Biochemist: The target is a T9SS type A sorting domain-containing protein from Calditrichota, possibly just one domain of it.

Target sequence: MTGVGWAAQNQIFSAADHSLPALQQNQPNPFKYSTRIEYQLPGTNQVILKIYNILGQEIKTLVNEIQNEGIYTVEWDGTDWQGSEVAGGIYFCRLHTGDLVQTRRIILLK

Starting minibinder, 72 residues: QQQQQQEEEEELDELEYELLAKQFREALEKKPPDESPESIFERAFRFFKEVPDFPINEEEFEKIFERALKEQ

In silico complex, binder last:
């Protein structure tokens, strides 16, 4: 019997009433050089965080790994998977955890 | 305090409109010769529907694409 004893040990878990993954709007937005993308995980899961252009084409994968519950910050510098600068415009940051998907728009200014 | 500060997001909407129009024009210029402009719109439109916080509505999205087509 190993299912006993759930303890609320994570200080950030209870603060925002978010029992689901929570992808925040990037900061700064719009951005010129780099932007920070914050998300929250309520438990351990595979996390895939990707940047797409407006045509749904993948630009870059920022995260692809198993992560424990917590708050994470990742930077995007407006480059693609080859390290080349992309054009200014609207992009999408898409967080996929388990069966849930959340998407935010990001505005890159050149 | 005043709504004026909070509700001046219209300028950001205009910025996003111009950016989207530019991105459509670039996509149309770079499209493969055998791909139709309509297929570009369909891909973008389906992805657009996946993004619930997109700053412009469906009608505006289509109008921006049609304008980019005319400017080609």
């Amino acid at each position: 019997m190993t299912g006993v004893g759930w303890a609320a040990q994570n200080q950030i878990f209870s603060a925002a009433d978010h029992s689901l993954p929570a992808l925040q709007q990037n900061q700064p937005n719009p951005f010129k050089y780099s932007t920070r993308i914050e998300y929250q995980l309520p438990g351990t899961n595979q996390v895939i965080l990707k940047i797409y252009n407006i045509l749904g084409q993948e630009i870059k994968t920022l995260v692809n790994e198993i992560q424990n519950e917590g708050i994470y910050t990742v930077e995007w510098d407006g480059t693609d998977w080859q390290g080349s600068e992309v054009a200014g415009g609207i992009y999408f940051c898409r967080l996929h955890t388990g069966d849930l998907v959340q998407t935010r728009r990001i505005i890159l200014l050149k | 305090q005043q709504q004026q500060q909070q509700e001046e997001e219209e300028e950001l909407d205009e910025l996003e409109y111009e950016l989207l129009a530019k991105q459509f024009r670039e996509a149309l210029e770079k499209k493969p010769p055998d791909e139709s402009p309509e297929s570009i719109f369909e891909r973008a439109f389906r992805f657009f529907k996946e993004v619930p916080d997109f700053p412009i509505n469906e009608e505006e999205f289509e109008k921006i694409f049609e304008r980019a087509l005319k400017e080609q």

Where does the binder sit?

Structural biologist: On target strands carrying Gly89, Ile90, Phe92, Arg94 and Thr103 to Arg105, and a loop carrying Ile54 and Leu55. Hydrophobic side chains lie alongside arginines, and the binder meets them with two helices and a loop. Every structure and outcome here is a prediction, with no binding measurement behind it.

Biochemist: What does the binder mutation p.Gln23Tyr do in helix 1?

Structural biologist: Predicted binding is far weaker. Gln23 packs against target Ile54, Gly89 and Ile90 and hydrogen-bonds to the Ile90 backbone. Tyrosine touches only Ile54 and Leu55, probably too bulky to fit where the amide does.

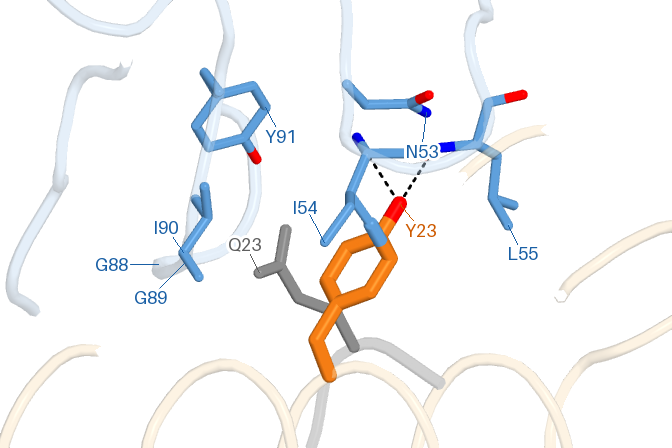
p.Gln23Tyr near target Ile54, Leu55 and Ile90, with the old side chain gray, the new orange and target residues blue. Here and below, any dashes link polar atoms that lie close in one sampled model; the text goes by what most predictions agree on, which may be fewer bonds.

Biochemist: And p.Ala44Arg in helix 2 with p.Val51Leu in the following loop?

Structural biologist: The pair ranks far worse. Arg44 reaches target Leu55, while Leu51 trades target Phe92 and Thr103 for Arg94. The pose shifts, and binder Glu50 loses its salt bridge to Arg94. Either larger side chain could be responsible.

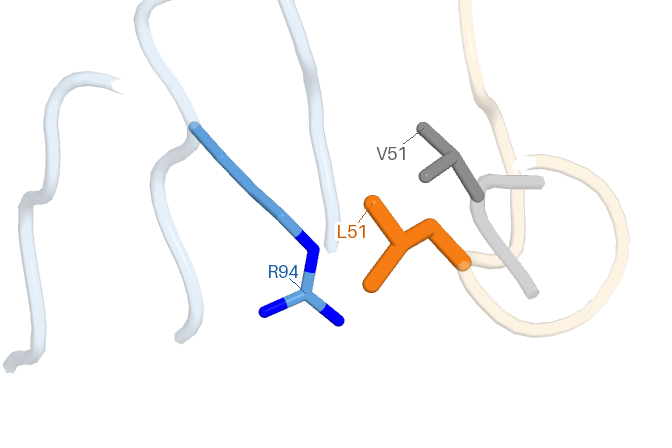
p.Val51Leu by target Arg94, with the old binder laid onto the new pose.

Biochemist: How about p.Phe47Thr in helix 2?

Structural biologist: The modelled interface improves, making this the baseline. Phenylalanine touches target Tyr52, Gly56 and Phe92; threonine keeps only Phe92. Perhaps the ring crowds this spot, so something smaller settles better.

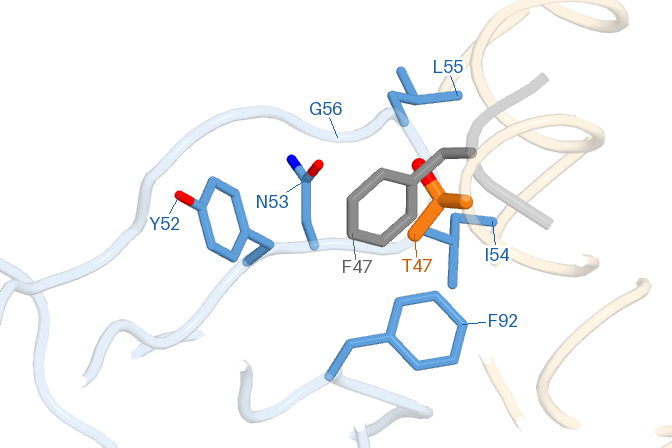
p.Phe47Thr near target Tyr52, Gly56 and Phe92.

Biochemist: What about p.Phe54Met in the loop?

Structural biologist: It ranks about the same, so the baseline stays. Methionine gives up the ring's contacts with target Ile90, Phe92 and Arg105, but binder Phe48 picks up target Ile54, Ile90 and Phe92, which may compensate.

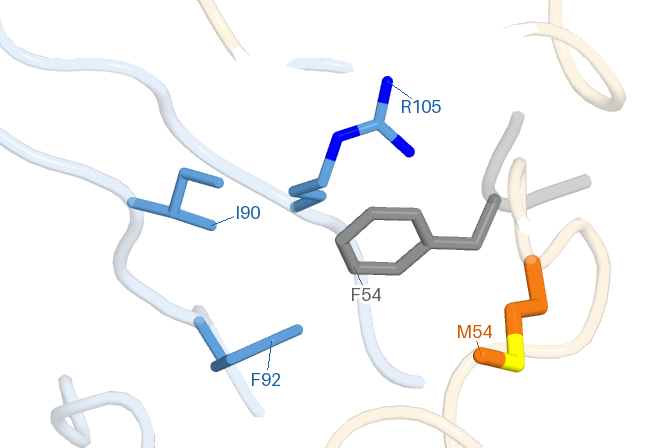
p.Phe54Met near target Ile90, Phe92 and Arg105.

Biochemist: And p.Leu19Gln in helix 1?

Structural biologist: That design is predicted to bind more weakly. Glutamine still lies against target Gly89 and Ile90 and adds a hydrogen bond to the Gly89 backbone. The bond apparently doesn't repay burying a polar group in place of leucine.

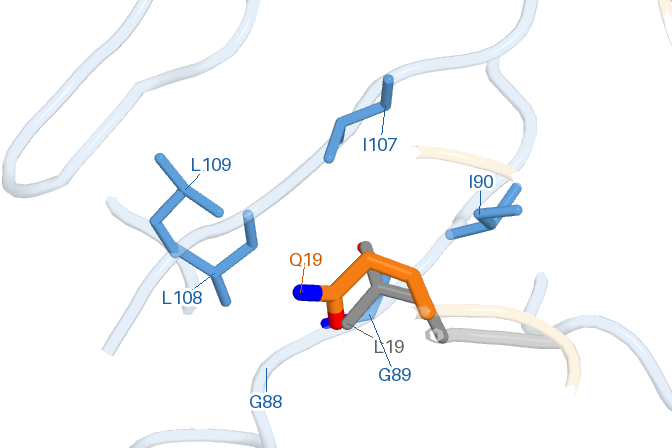
p.Leu19Gln beside target Gly89 and Ile90.

Biochemist: What of p.Leu19Lys with the loop mutation p.Pro55Glu?

Structural biologist: The result is far inferior by the score. Lys19 keeps target Gly89 but loses Ile90, and Glu55 lacks proline's contact with target Arg105. A hydrophobic preference at 19 would fit both trials, though losing the rigid proline may also matter.

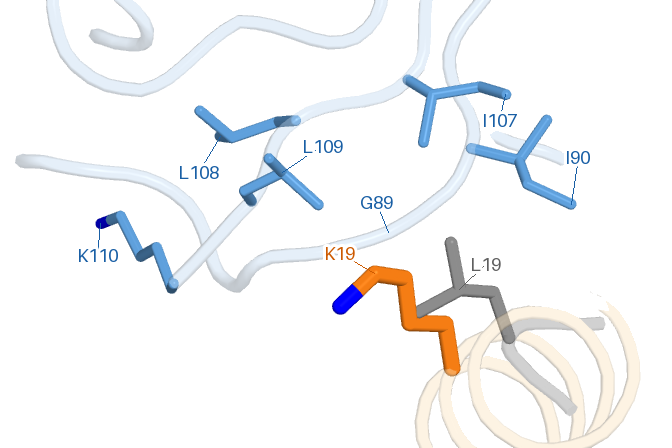
p.Leu19Lys near target Gly89 and Ile90.

Biochemist: How does p.Val51Thr fare with p.Phe54Met?

Structural biologist: Predicted binding is stronger, and both mutations join the baseline. Threonine, shaped like valine but bearing a hydroxyl, keeps target Phe92 and Thr103, adds Arg104 and Arg105, and hydrogen-bonds to Arg105. Met54 rests against that arginine and makes a backbone hydrogen bond to it, while binder Thr47 gains one to the target Ile54 backbone. Since p.Phe54Met alone is neutral, Thr51 seems to matter, independently or together with methionine.

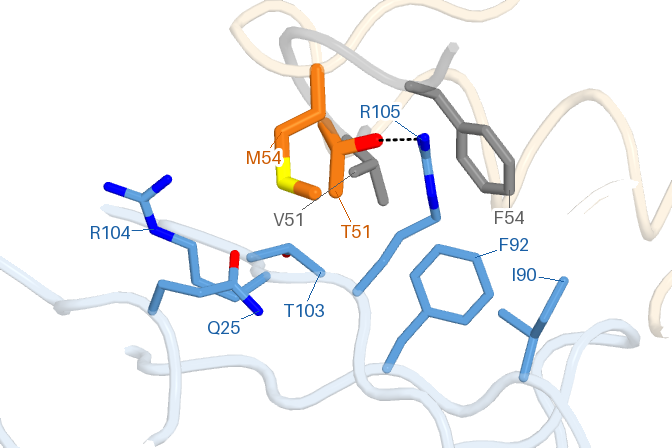
p.Val51Thr and p.Phe54Met near target Phe92, Thr103, Arg104 and Arg105.

Biochemist: And p.Ile40Val in helix 2 with p.Pro55Lys?

Structural biologist: The modelled interface deteriorates sharply. Position 40 only grazes target Leu55 either way, and neither residue at 55 holds a contact. Binder Glu50 loses target Thr103, and binder Thr51 loses Arg104. Proline may brace the loop, but the pairing leaves that open.

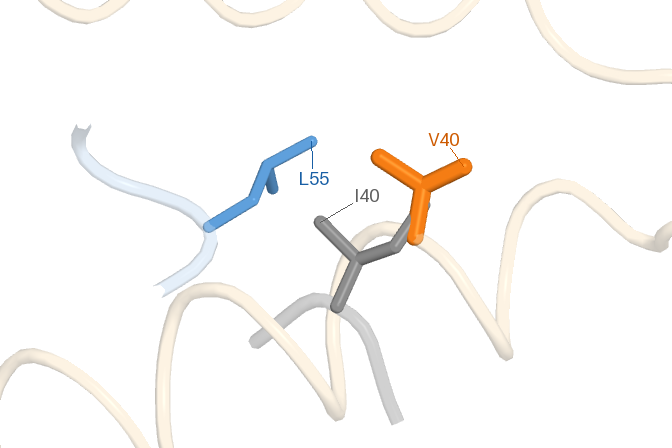
p.Ile40Val near target Leu55.

Biochemist: What about p.Lys22Glu and p.Phe24Tyr in helix 1?

Structural biologist: Together they rank far worse. Position 22 stays clear of the target, and either ring at 24 meets target Ile54, though binder Glu50 again loses Thr103. The added hydroxyl or the reversed charge might disturb packing; the local contacts don't say.

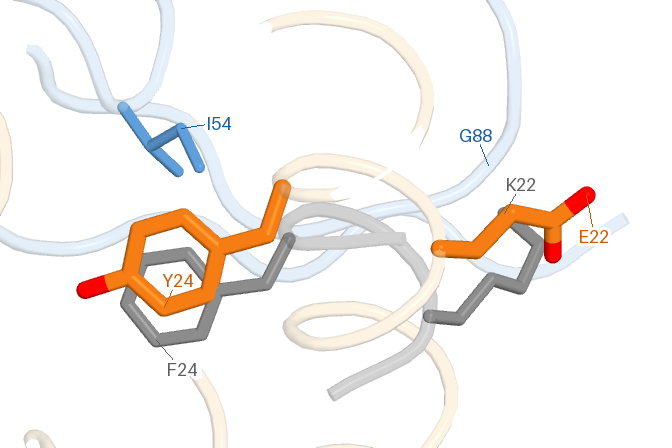
p.Phe24Tyr and p.Lys22Glu near target Ile54 and Gly88.

Biochemist: And p.Ala27His in the same helix?

Structural biologist: Predicted binding is much weaker. Histidine sits against target Leu55, which alanine only brushes, but binder Phe48 loses target Ile90 and Arg105, and the salt bridge to target Arg94 goes. The new contact may come at the cost of others.

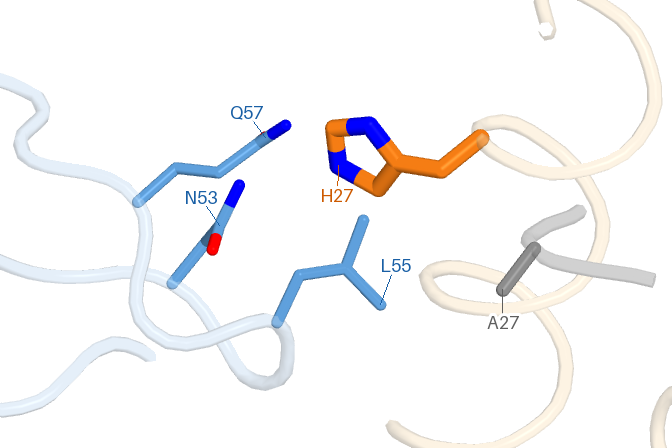
p.Ala27His near target Asn53, Leu55 and Gln57.

Biochemist: What happens with p.Asp34Gly, between the helices, plus p.Ala44Gly?

Structural biologist: By the score, it is far inferior. Position 34 makes no lasting contact, and 44 skims target Ile54 and Leu55 as before. Yet binder Glu50 loses its bonds to target Arg94 and Thr103. Glycine's flexibility could loosen helix 2.

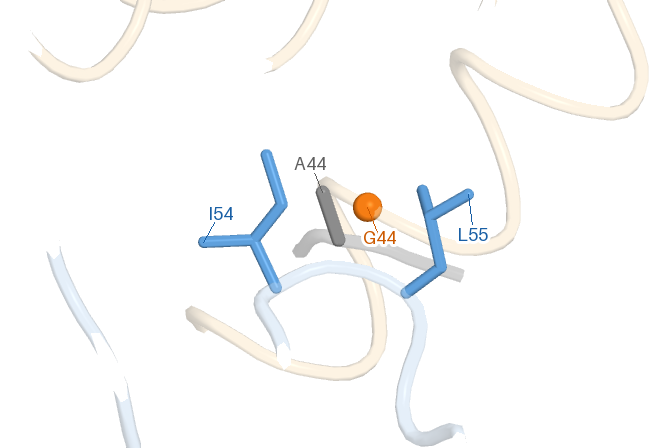
p.Ala44Gly near target Ile54 and Leu55.

Biochemist: And p.Ala44Gly with p.Lys49Gln, also in helix 2?

Structural biologist: This too ranks far worse. Neither position changes its own contacts, but binder Glu50 loses target Thr103, and binder Met54 loses its hydrogen bond to target Arg105. A loosened helix would fit again.

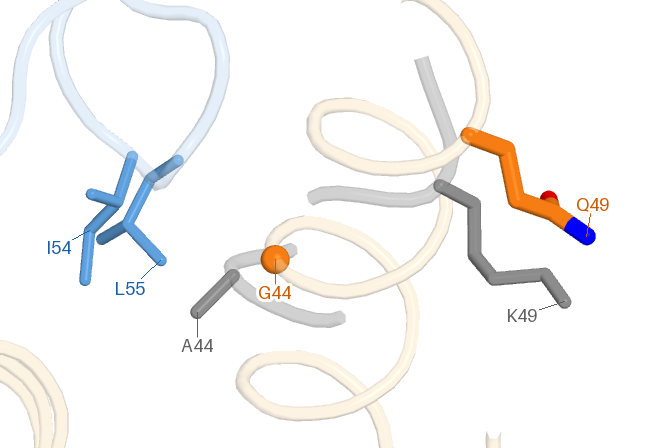
p.Ala44Gly and p.Lys49Gln, with target Ile54 and Leu55.

Biochemist: How about p.Glu16Lys in helix 1 with p.Phe24Tyr?

Structural biologist: Predicted binding is far weaker, and the binder cannot be placed reliably, so its new contacts are unknown. Glu16 lies against target Ile90 and Ile107 and pairs with Arg105, which lysine would plausibly repel. However, Tyr24 also appears in an earlier poor design.

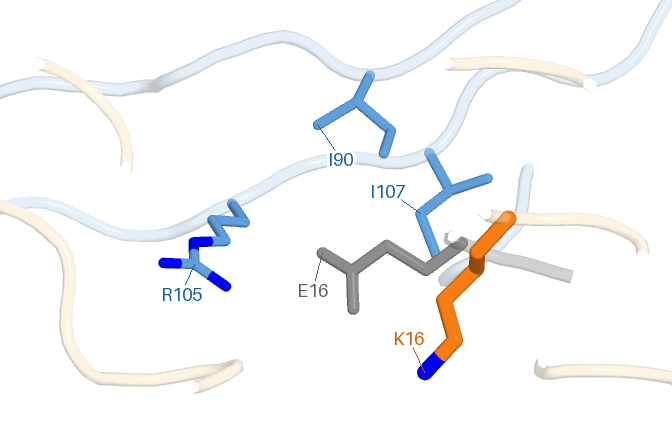
p.Glu16Lys near target Ile90, Arg105 and Ile107.

Biochemist: And p.Ala27His with p.Asp34Gly?

Structural biologist: The ranking is essentially unchanged, and the baseline stays. His27 meets target Ile54 and Leu55, while Gly34 touches nothing steadily. Given how histidine fares alone, a more flexible loop might accommodate it, but the contacts don't establish that.

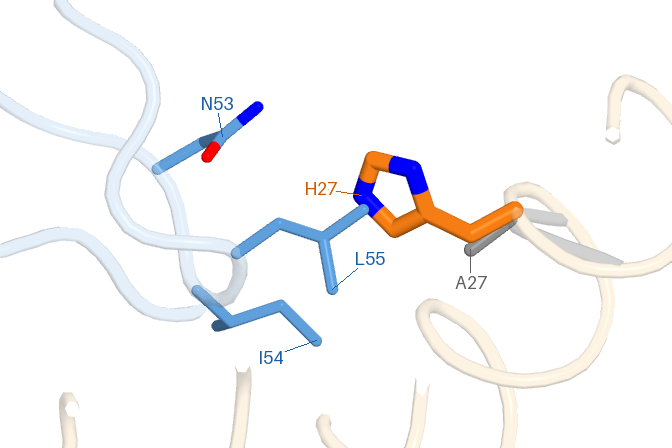
p.Ala27His near target Ile54 and Leu55, with the old binder laid onto the new pose.

Biochemist: What does p.Asn57Ser do in the loop after helix 2?

Structural biologist: The modelled interface deteriorates. Neither side chain holds the target, yet binder Thr51 and Met54 lose their hydrogen bonds to target Arg105, and binder Asp53 its salt bridge to Arg104. Asparagine may help shape that loop.

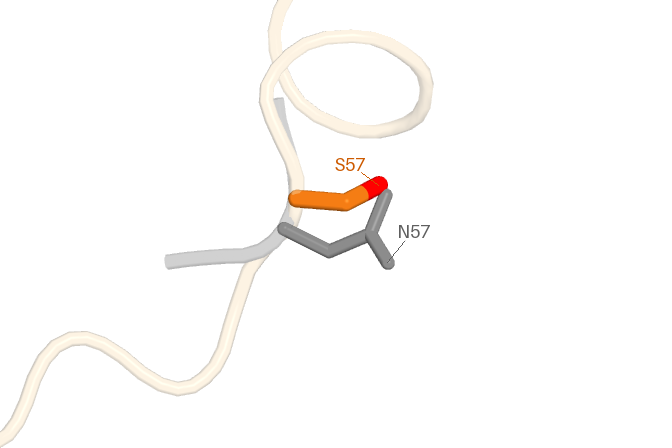
p.Asn57Ser, with no target residue close enough to draw.

Biochemist: And p.Gln1Ser at the N-terminus with p.Ala44Gly?

Structural biologist: It is predicted to bind much more weakly. Residue 1 has no steady contact, and 44 still skims the target, but binder Arg43 loses target Leu55 and binder Phe48 loses Arg105. Gly44 is the common suspect across these pairings, though it never appears alone.

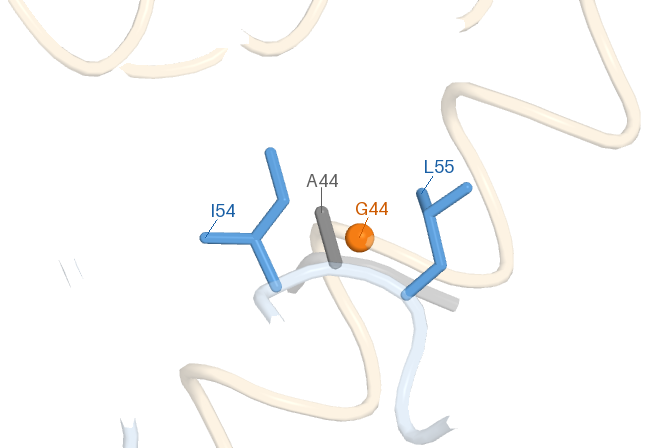
p.Ala44Gly beside target Ile54 and Leu55.

Biochemist: What about p.Ala44Ile with p.Met54Tyr?

Structural biologist: That combination ranks far worse. Ile44 presses against target Ile54 and Leu55, while binder Phe24 loses Ile54, possibly through crowding. Tyr54 hardly reaches target Arg105 and lacks Met54's backbone hydrogen bond. Either change could account for the drop.

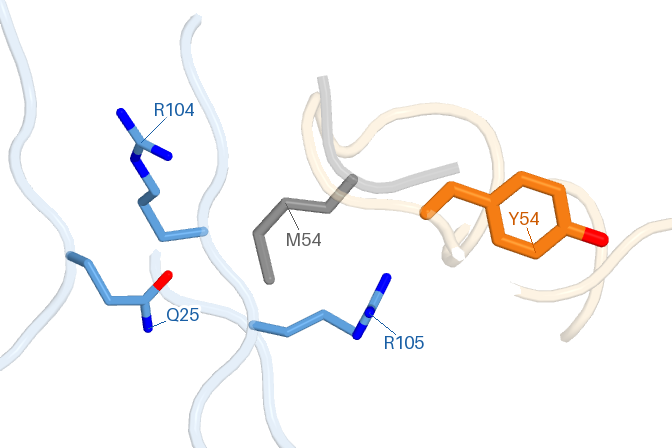
p.Met54Tyr near target Gln25, Arg104 and Arg105.

Biochemist: Which design is best overall?

Structural biologist: The one carrying p.Phe47Thr, p.Val51Thr and p.Phe54Met. It ranks far better than the start, and its interface is confidently predicted.

Final sequence: QQQQQQEEEEELDELEYELLAKQFREALEKKPPDESPESIFERAFRTFKETPDMPINEEEFEKIFERALKEQ

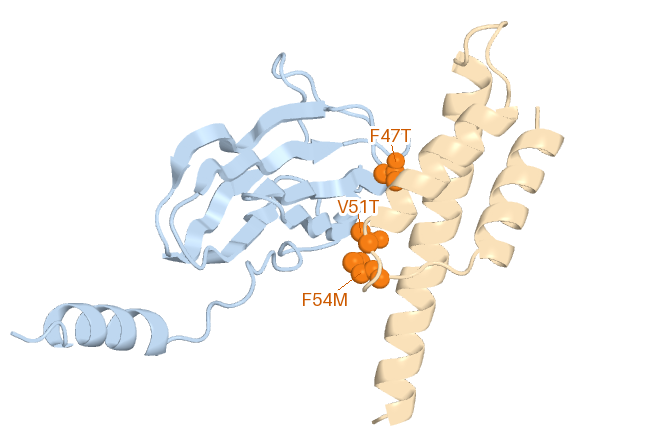
The final complex, target pale blue and binder pale orange, with side chains that differ from the start as orange spheres.

Biochemist: So what does this target want from a binder?

Structural biologist: The predictions favor hydrophobic cover for target Ile54, Ile90 and Phe92, shared among binder Leu19, Phe24 and Phe48, with Gln23 hydrogen-bonding to the target backbone. They favor compact threonines at 47 and 51, which both pack and hydrogen-bond, the latter alongside Met54. The best design also answers the target's Arg105, Arg94 and Arg104 with acidic Glu16, Glu50 and Asp53, respectively.

They disfavor aromatic rings at binder positions 23 and 47, polar residues at 19 and serine at 57, and histidine at 27 on its own. Paired mutations argue, less conclusively, against Lys16, Tyr24 and replacing Ala44 or Pro55. Extra contact is no guarantee of improvement here, and the loop's polar bonds appear sensitive even to residues away from the interface.